# Reading a nanobody interface on a ribbon-helix-helix protein

The target is a 56B-like ribbon-helix-helix domain-containing protein from Nostocaceae, possibly just one domain of it.

Target sequence: MTVANNEITEFTVVKGTIPKSLKIQFKVFCVKKNLEMSEVLETLIKQWIQTGATIPQLSSHLVQDELEEIKGYIPKNLKYQFKVLCKQKQVTMRSVLYALITKLMEKDSFRE

Starting binder, a 124-residue nanobody (VHH): EVQLVESGGGVVQPGRSLRLSCAASGFPIEYRYMHWVRQAPGKGLEWIGNIFLLGSTNYNPSLKSLVTISRDDSTNTLYLQMNSLRAEDTAIYYCAKSSRGVRTGSNIGLIPYWGKGTLVTVSS

The predicted pose of the binder on its target:
């Protein structure tokens, strides 16, 4: 059998800091949809980069929660691109991840 | 039950374009890796590409400029647009579904759900 080439992709950690309630919501979303959290984070970052890296507008509603770390593993060169773009836009990777996860959860809630 | 039904195949002249469809039932396609795979006569399976959450696509680099994968989540339908068709594009085209662990074509043999395929013949 001829198999498609097996590229070895080096993965590295990417971290976000988000409210506890959002982290729970995101984890529940991943479980309910049978999605791997790292794959979702990778997809969010990839789409953000590919659509022009515009800073997402956050909802004005802020929950006063303890902030918690969330992490995932993404391709090393994707993280590098992410880091460079964040620096260019004078934002942090953590703040963009927070915004992207928030926007994803808002979209999922609206569709219900 | 998971069902995948391809359509849109047939005989087409070289240089023309063709759009294939895959009607999916039993699951919402927006949360799964949805793949297109083809098998030319006498050849092995060739992964074309996939589409995932938020419309994120991955393509076989050798085919990237020739194809576009899209979907309509409201009709649960996956599409493959093929342009500038050549005789070597003659193949059975399959729609396939995976979840975790099969993000690209590197593990094509591990994809658990396949359609029956639709035959595309590029001939003058």

The target site is largely helical, including K33, much of the stretch from S38 to Q50, L104 and R111. Loop residues such as N34, L35 and E36 and strand residues such as F11 and Y73 also contribute. Numbering runs sequentially along each chain and follows no antibody scheme.

All structures here are computer models, and every outcome is computed from them rather than measured. Each variant is made from, and compared with, the best design so far, called the current lead.

## Contacts across the three CDRs

Binder R103, in CDR3, lies against target E39 and forms salt bridges with E39 and E42. Is the R103G variant an improvement over the starting design?

Prediction: No, it's a step backward. The variant has no reliably modelled pose. Glycine removes both the charge and the reach of arginine, which probably leaves these glutamates without a partner.

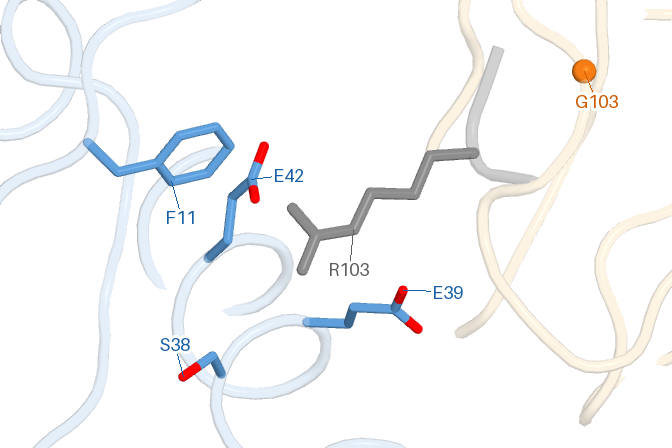
R103G laid onto the earlier design's pose, with the old side chain in gray, the new residue in orange and target F11, S38, E39 and E42 in blue. Only one of the repeated predictions is pictured each time, with dashes for its possible hydrogen bonds; the text follows the consensus of the predictions, so the two can differ.

In CDR1, binder R32 hydrogen-bonds to the backbone of target K33. Tighter or looser binding after R32Y?

Prediction: Looser. The binder's placement becomes uncertain. A rigid aromatic ring may be unable to present a hydrogen-bond donor where the flexible arginine does.

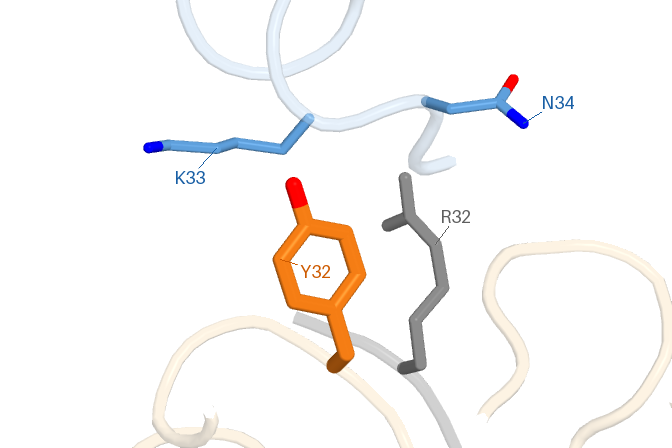
R32Y beside target K33 and N34.

Binder L53, in CDR2, rests on target V40. Does L53S give better affinity than the current lead has?

Prediction: No, much poorer affinity. No dependable pose emerges. Serine is small and polar, so the likely cost is the loss of a hydrophobic contact with the helix.

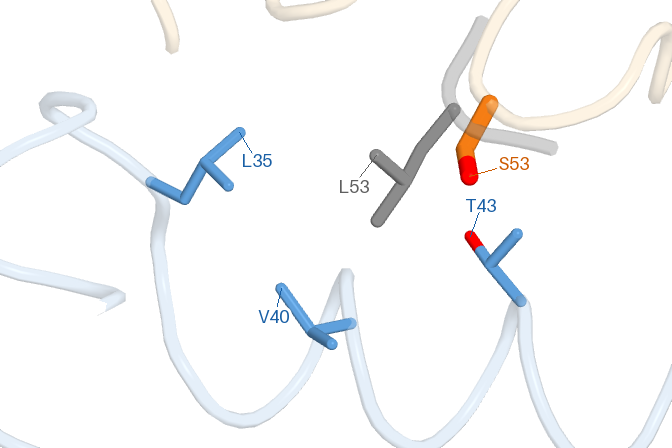
L53S laid onto the earlier design's pose, near target L35, V40 and T43.

Binder S106, in CDR3, only grazes V3 near the target's N terminus. Is the S106T variant an improvement?

Prediction: No, it's on par. Threonine makes a hydrogen bond to target N6, but such a bond may do little more than replace one to water. The substitution is not kept.

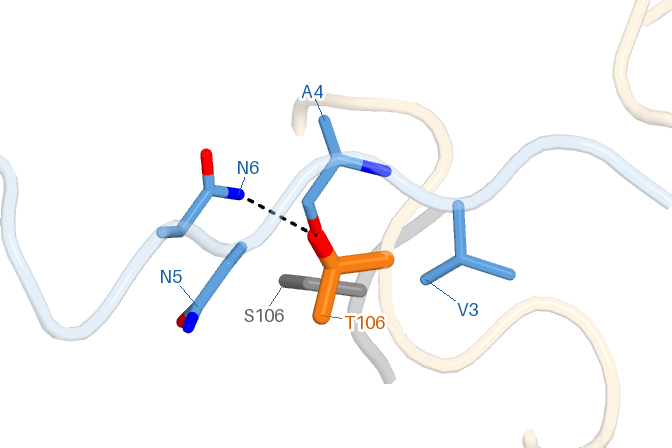
S106T with target V3, A4, N5 and N6.

Return to binder R103 and its salt bridges to target E39 and E42. Tighter or looser after R103S?

Prediction: Looser. The complex cannot be modelled with confidence. Serine is polar, but presumably a short, neutral side chain cannot stand in for a long, positive one.

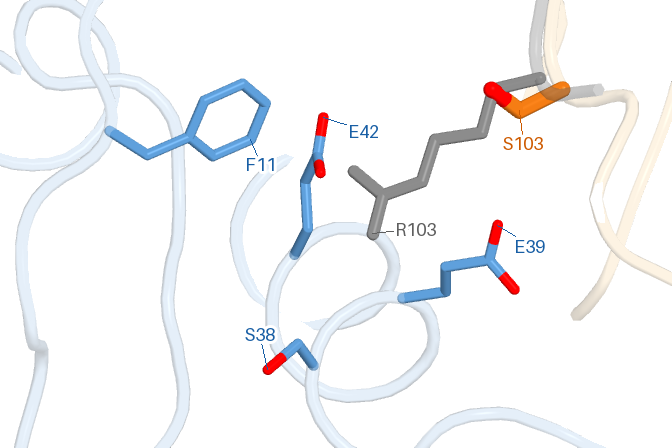
R103S with target F11, S38, E39 and E42.

Binder Y31, in CDR1, leans on target F29 and K33. Does Y31E give better affinity?

Prediction: No, poorer affinity. There is no trustworthy pose to inspect. Glutamate could in principle pair with the lysine, but the broad packing surface of tyrosine seems to be worth more.

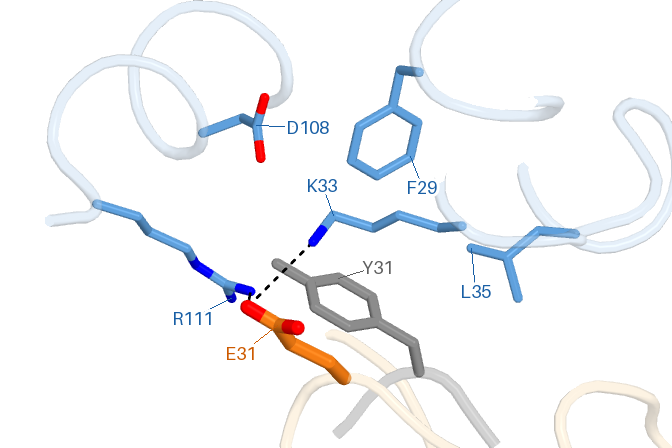
Y31E among target F29, K33, L35, D108 and R111.

## CDR2 and the helical face

Binder S56, in CDR2, sits against target Q47. Is the S56V variant an improvement over the current lead, which is still the starting design?

Prediction: Yes, an improvement. Valine touches target T43 and K46 as well as Q47, and the pose shifts. Binder L54 loses its backbone hydrogen bond to Q47 but meets target L104, while binder R103 reaches target F11.

The branched, nonpolar valine probably suits the carbon-rich parts of these polar helix residues, though the shift may contribute too. This variant becomes the current lead.

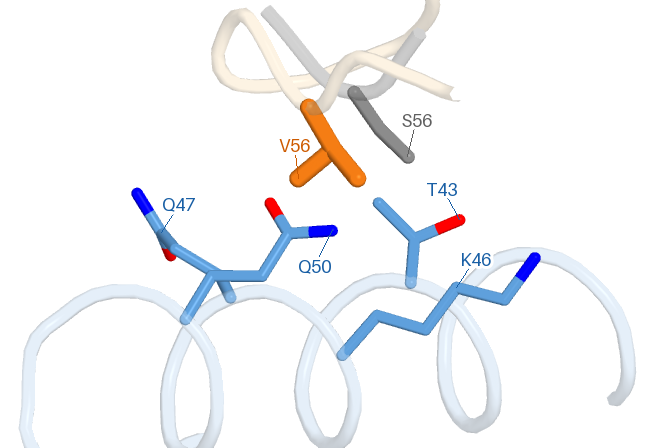
S56V against target T43, K46, Q47 and Q50.

## Around the target's N34 to E36 loop

Binder R100, in CDR3, hydrogen-bonds to target N34 in the starting design, but in the current lead it lies against target E36 and forms a salt bridge with it. Tighter or looser after R100P?

Prediction: Much tighter. Proline itself only brushes N34. Elsewhere, binder F52 gains contact with target E39. Binder R103 gives up its salt bridge to E39, settles against target S38 and hydrogen-bonds to the backbone of target Y73.

Proline restricts the backbone, so it may hold CDR3 in a shape that places other residues better. R100P joins S56V in the current lead.

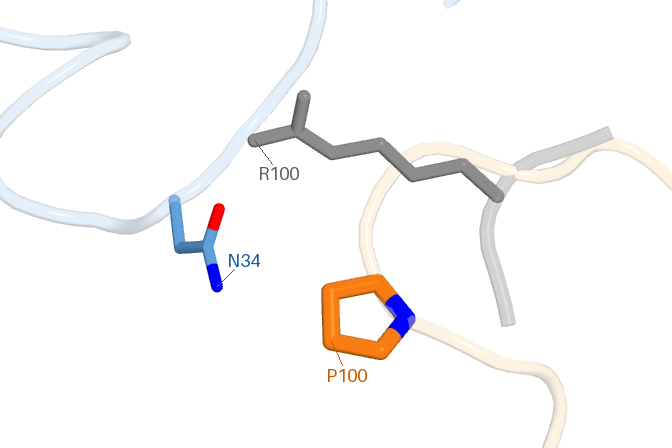
R100P near target N34, with the old binder laid onto the new pose.

Binder Y31 now rests on target K33 and L35. Does Y31Q give better affinity?

Prediction: No, poorer affinity. Glutamine keeps the K33 contact but not L35, which binder L53 picks up. The salt bridge from binder E30 to target R111 disappears, as does the hydrogen bond from binder R32 to the K33 backbone. The ring may therefore help position its CDR1 neighbours.

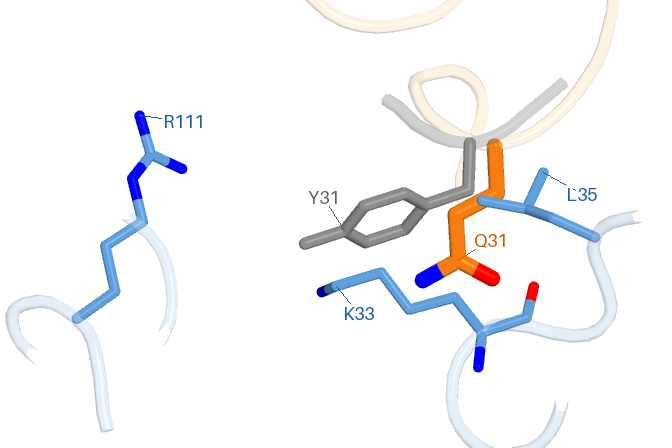
Y31Q with target K33, L35 and R111.

## Charged residues along the helix

In the current lead, binder R103 touches target F11, S38 and E39, forms a salt bridge with E42 and hydrogen-bonds to the Y73 backbone. Is the R103M variant an improvement?

Prediction: No, it's a large step backward. The modelling settles on no convincing pose. Methionine is long and flexible but offers neither charge nor a side-chain donor, which suggests that packing alone is insufficient here.

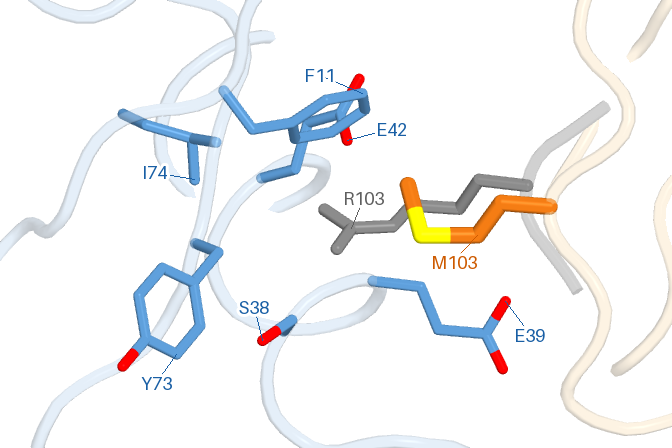
R103M among target F11, S38, E39, E42, Y73 and I74.

Binder N58, in CDR2, lies against target K46 and hydrogen-bonds to it. Tighter or looser after N58E?

Prediction: Tighter. Glutamate forms a salt bridge with K46, and the complementary charge is the likely source of the gain. N58E is carried forward with S56V and R100P.

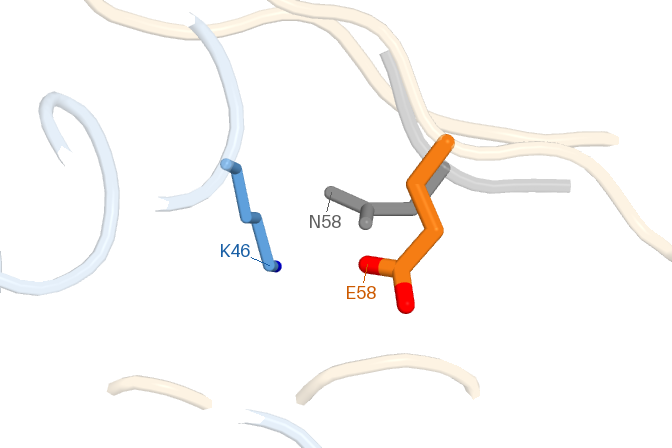
N58E beside target K46.

## CDR1 and CDR3, from K33 to E42

Binder Y31 still covers target K33 and L35. Does Y31S give better affinity than the current lead has?

Prediction: No, poorer affinity. Serine scarcely reaches either residue, and binder E30 again loses its salt bridge to target R111. Together with glutamate and glutamine, this points to a need for the ring's bulk.

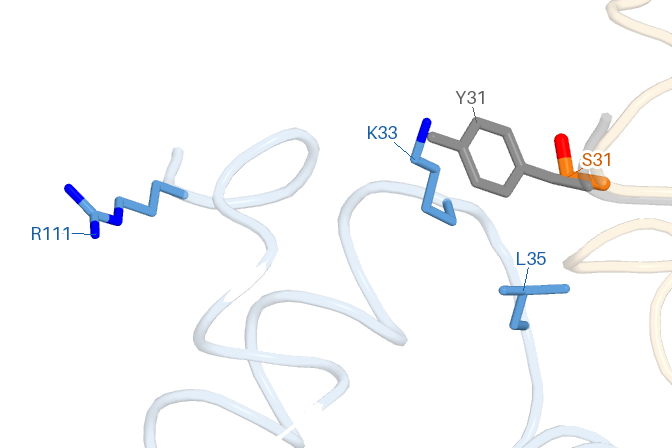
Y31S with target K33, L35 and R111.

Binder G101, in CDR3, makes only glancing contact with target E36 and E39. Is the G101N variant an improvement?

Prediction: No, it's a step backward. Asparagine hydrogen-bonds to target N34 and the E36 backbone, and lies against E36. These added contacts do not explain the result; perhaps the loop needs a backbone shape that glycine adopts more easily.

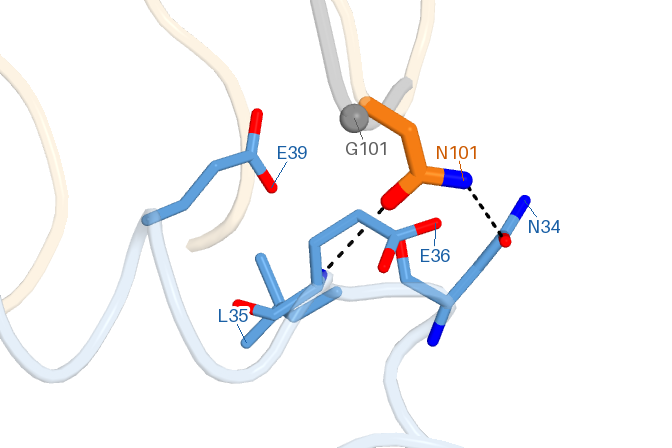
G101N near target N34, L35, E36 and E39.

Binder R103 retains its packing with target F11, S38 and E39 and its polar links to E42 and Y73. Tighter or looser after R103L?

Prediction: Much looser. The binder cannot be placed reliably. Leucine, like methionine, offers a nonpolar side chain to an acidic patch, and probably cannot replace what arginine's charged tip does.

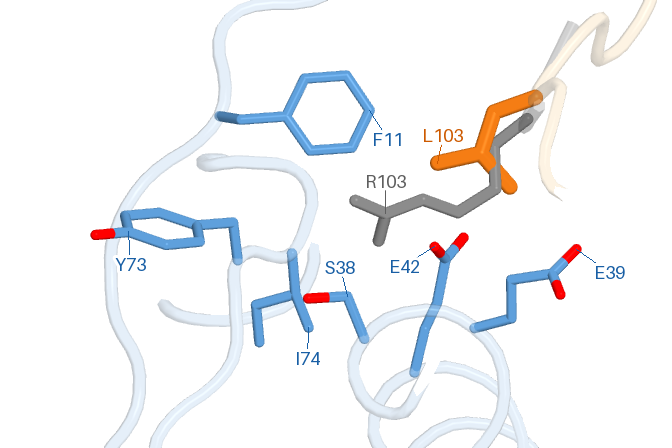
R103L among target F11, S38, E39, E42, Y73 and I74.

## Backbone hydrogen bonds at CDR2 and CDR1

Binder T57, in CDR2, now hydrogen-bonds through its backbone to target Q50. Does T57K give better affinity?

Prediction: No, about equal affinity. Lysine keeps the same bond, and binder P100 moves into closer contact with target N34. The side chain probably matters little because the backbone makes the contact. The current lead keeps threonine.

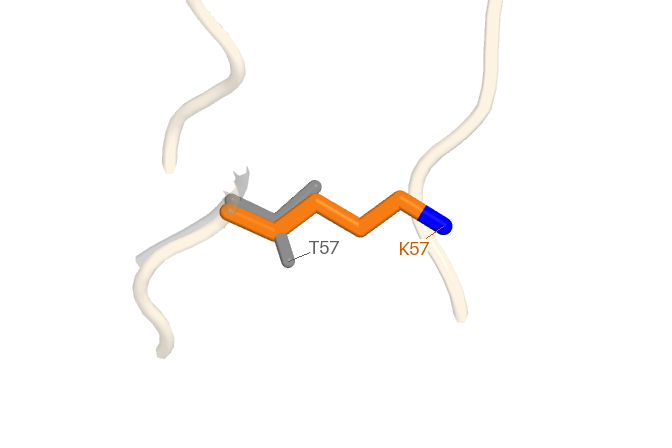
T57K, with no target residue close enough to be drawn.

Binder R32 now hydrogen-bonds to the backbones of target K33 and N34 and lies along N34. Is R32Y an improvement when made in this lead?

Prediction: No, it's a large step backward. The new tyrosine finds no lasting contact with the target. Binder Y33 gains packing and a hydrogen bond with target E39, and binder L54 trades target L104 for L44. Meanwhile, binder Y31 loses target L35, and binder R103 loses target S38. Arginine's bonds to the target backbone may help keep the wider interface aligned, which would fit the setback in both backgrounds.

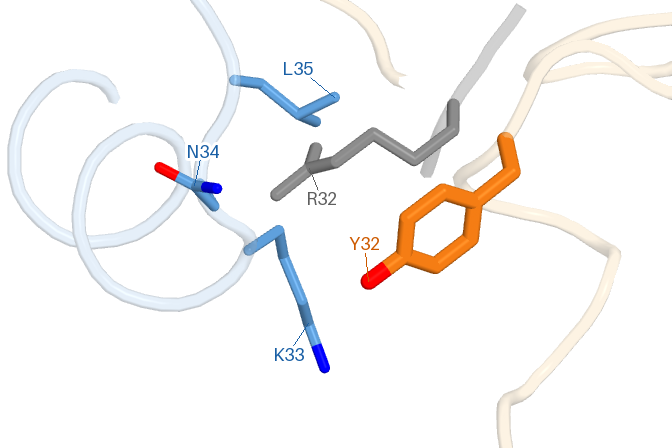
R32Y beside target K33, N34 and L35.

## The whole interface

The best design of the series carries S56V, N58E and R100P. It is predicted to bind far better than the starting design, and its interface is modelled with confidence.

Final sequence: EVQLVESGGGVVQPGRSLRLSCAASGFPIEYRYMHWVRQAPGKGLEWIGNIFLLGVTEYNPSLKSLVTISRDDSTNTLYLQMNSLRAEDTAIYYCAKSSPGVRTGSNIGLIPYWGKGTLVTVSS

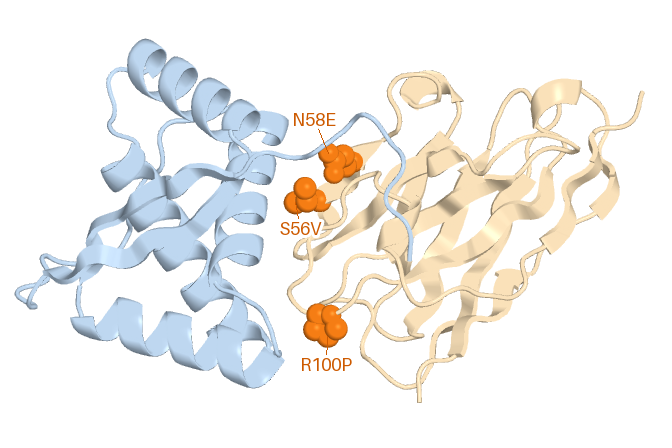
The final complex, with the target in pale blue, the binder in pale orange and the side chains that differ from the start as orange spheres.

So what does this target want from a binder? In CDR3, the predictions favor arginine at 103, reaching target E42 and the Y73 backbone. They also favor proline at 100 and glycine at 101, probably for the loop shape these allow.

In CDR2, they favor nonpolar side chains against the helix, with leucine at 53 on target V40 and valine at 56 on T43, K46 and Q47, plus glutamate at 58 opposite K46. Binder F52 and L54 add packing, though neither is varied here. In CDR1, the preference is for tyrosine at 31 over target K33 and L35, and arginine at 32 for the adjacent target backbone.

The predictions argue against small or nonpolar replacements at binder position 103, serine at 53, smaller polar or acidic residues at 31, tyrosine at 32 and asparagine at 101. Positions 57 and 106 tolerate the substitutions tried, with no predicted gain.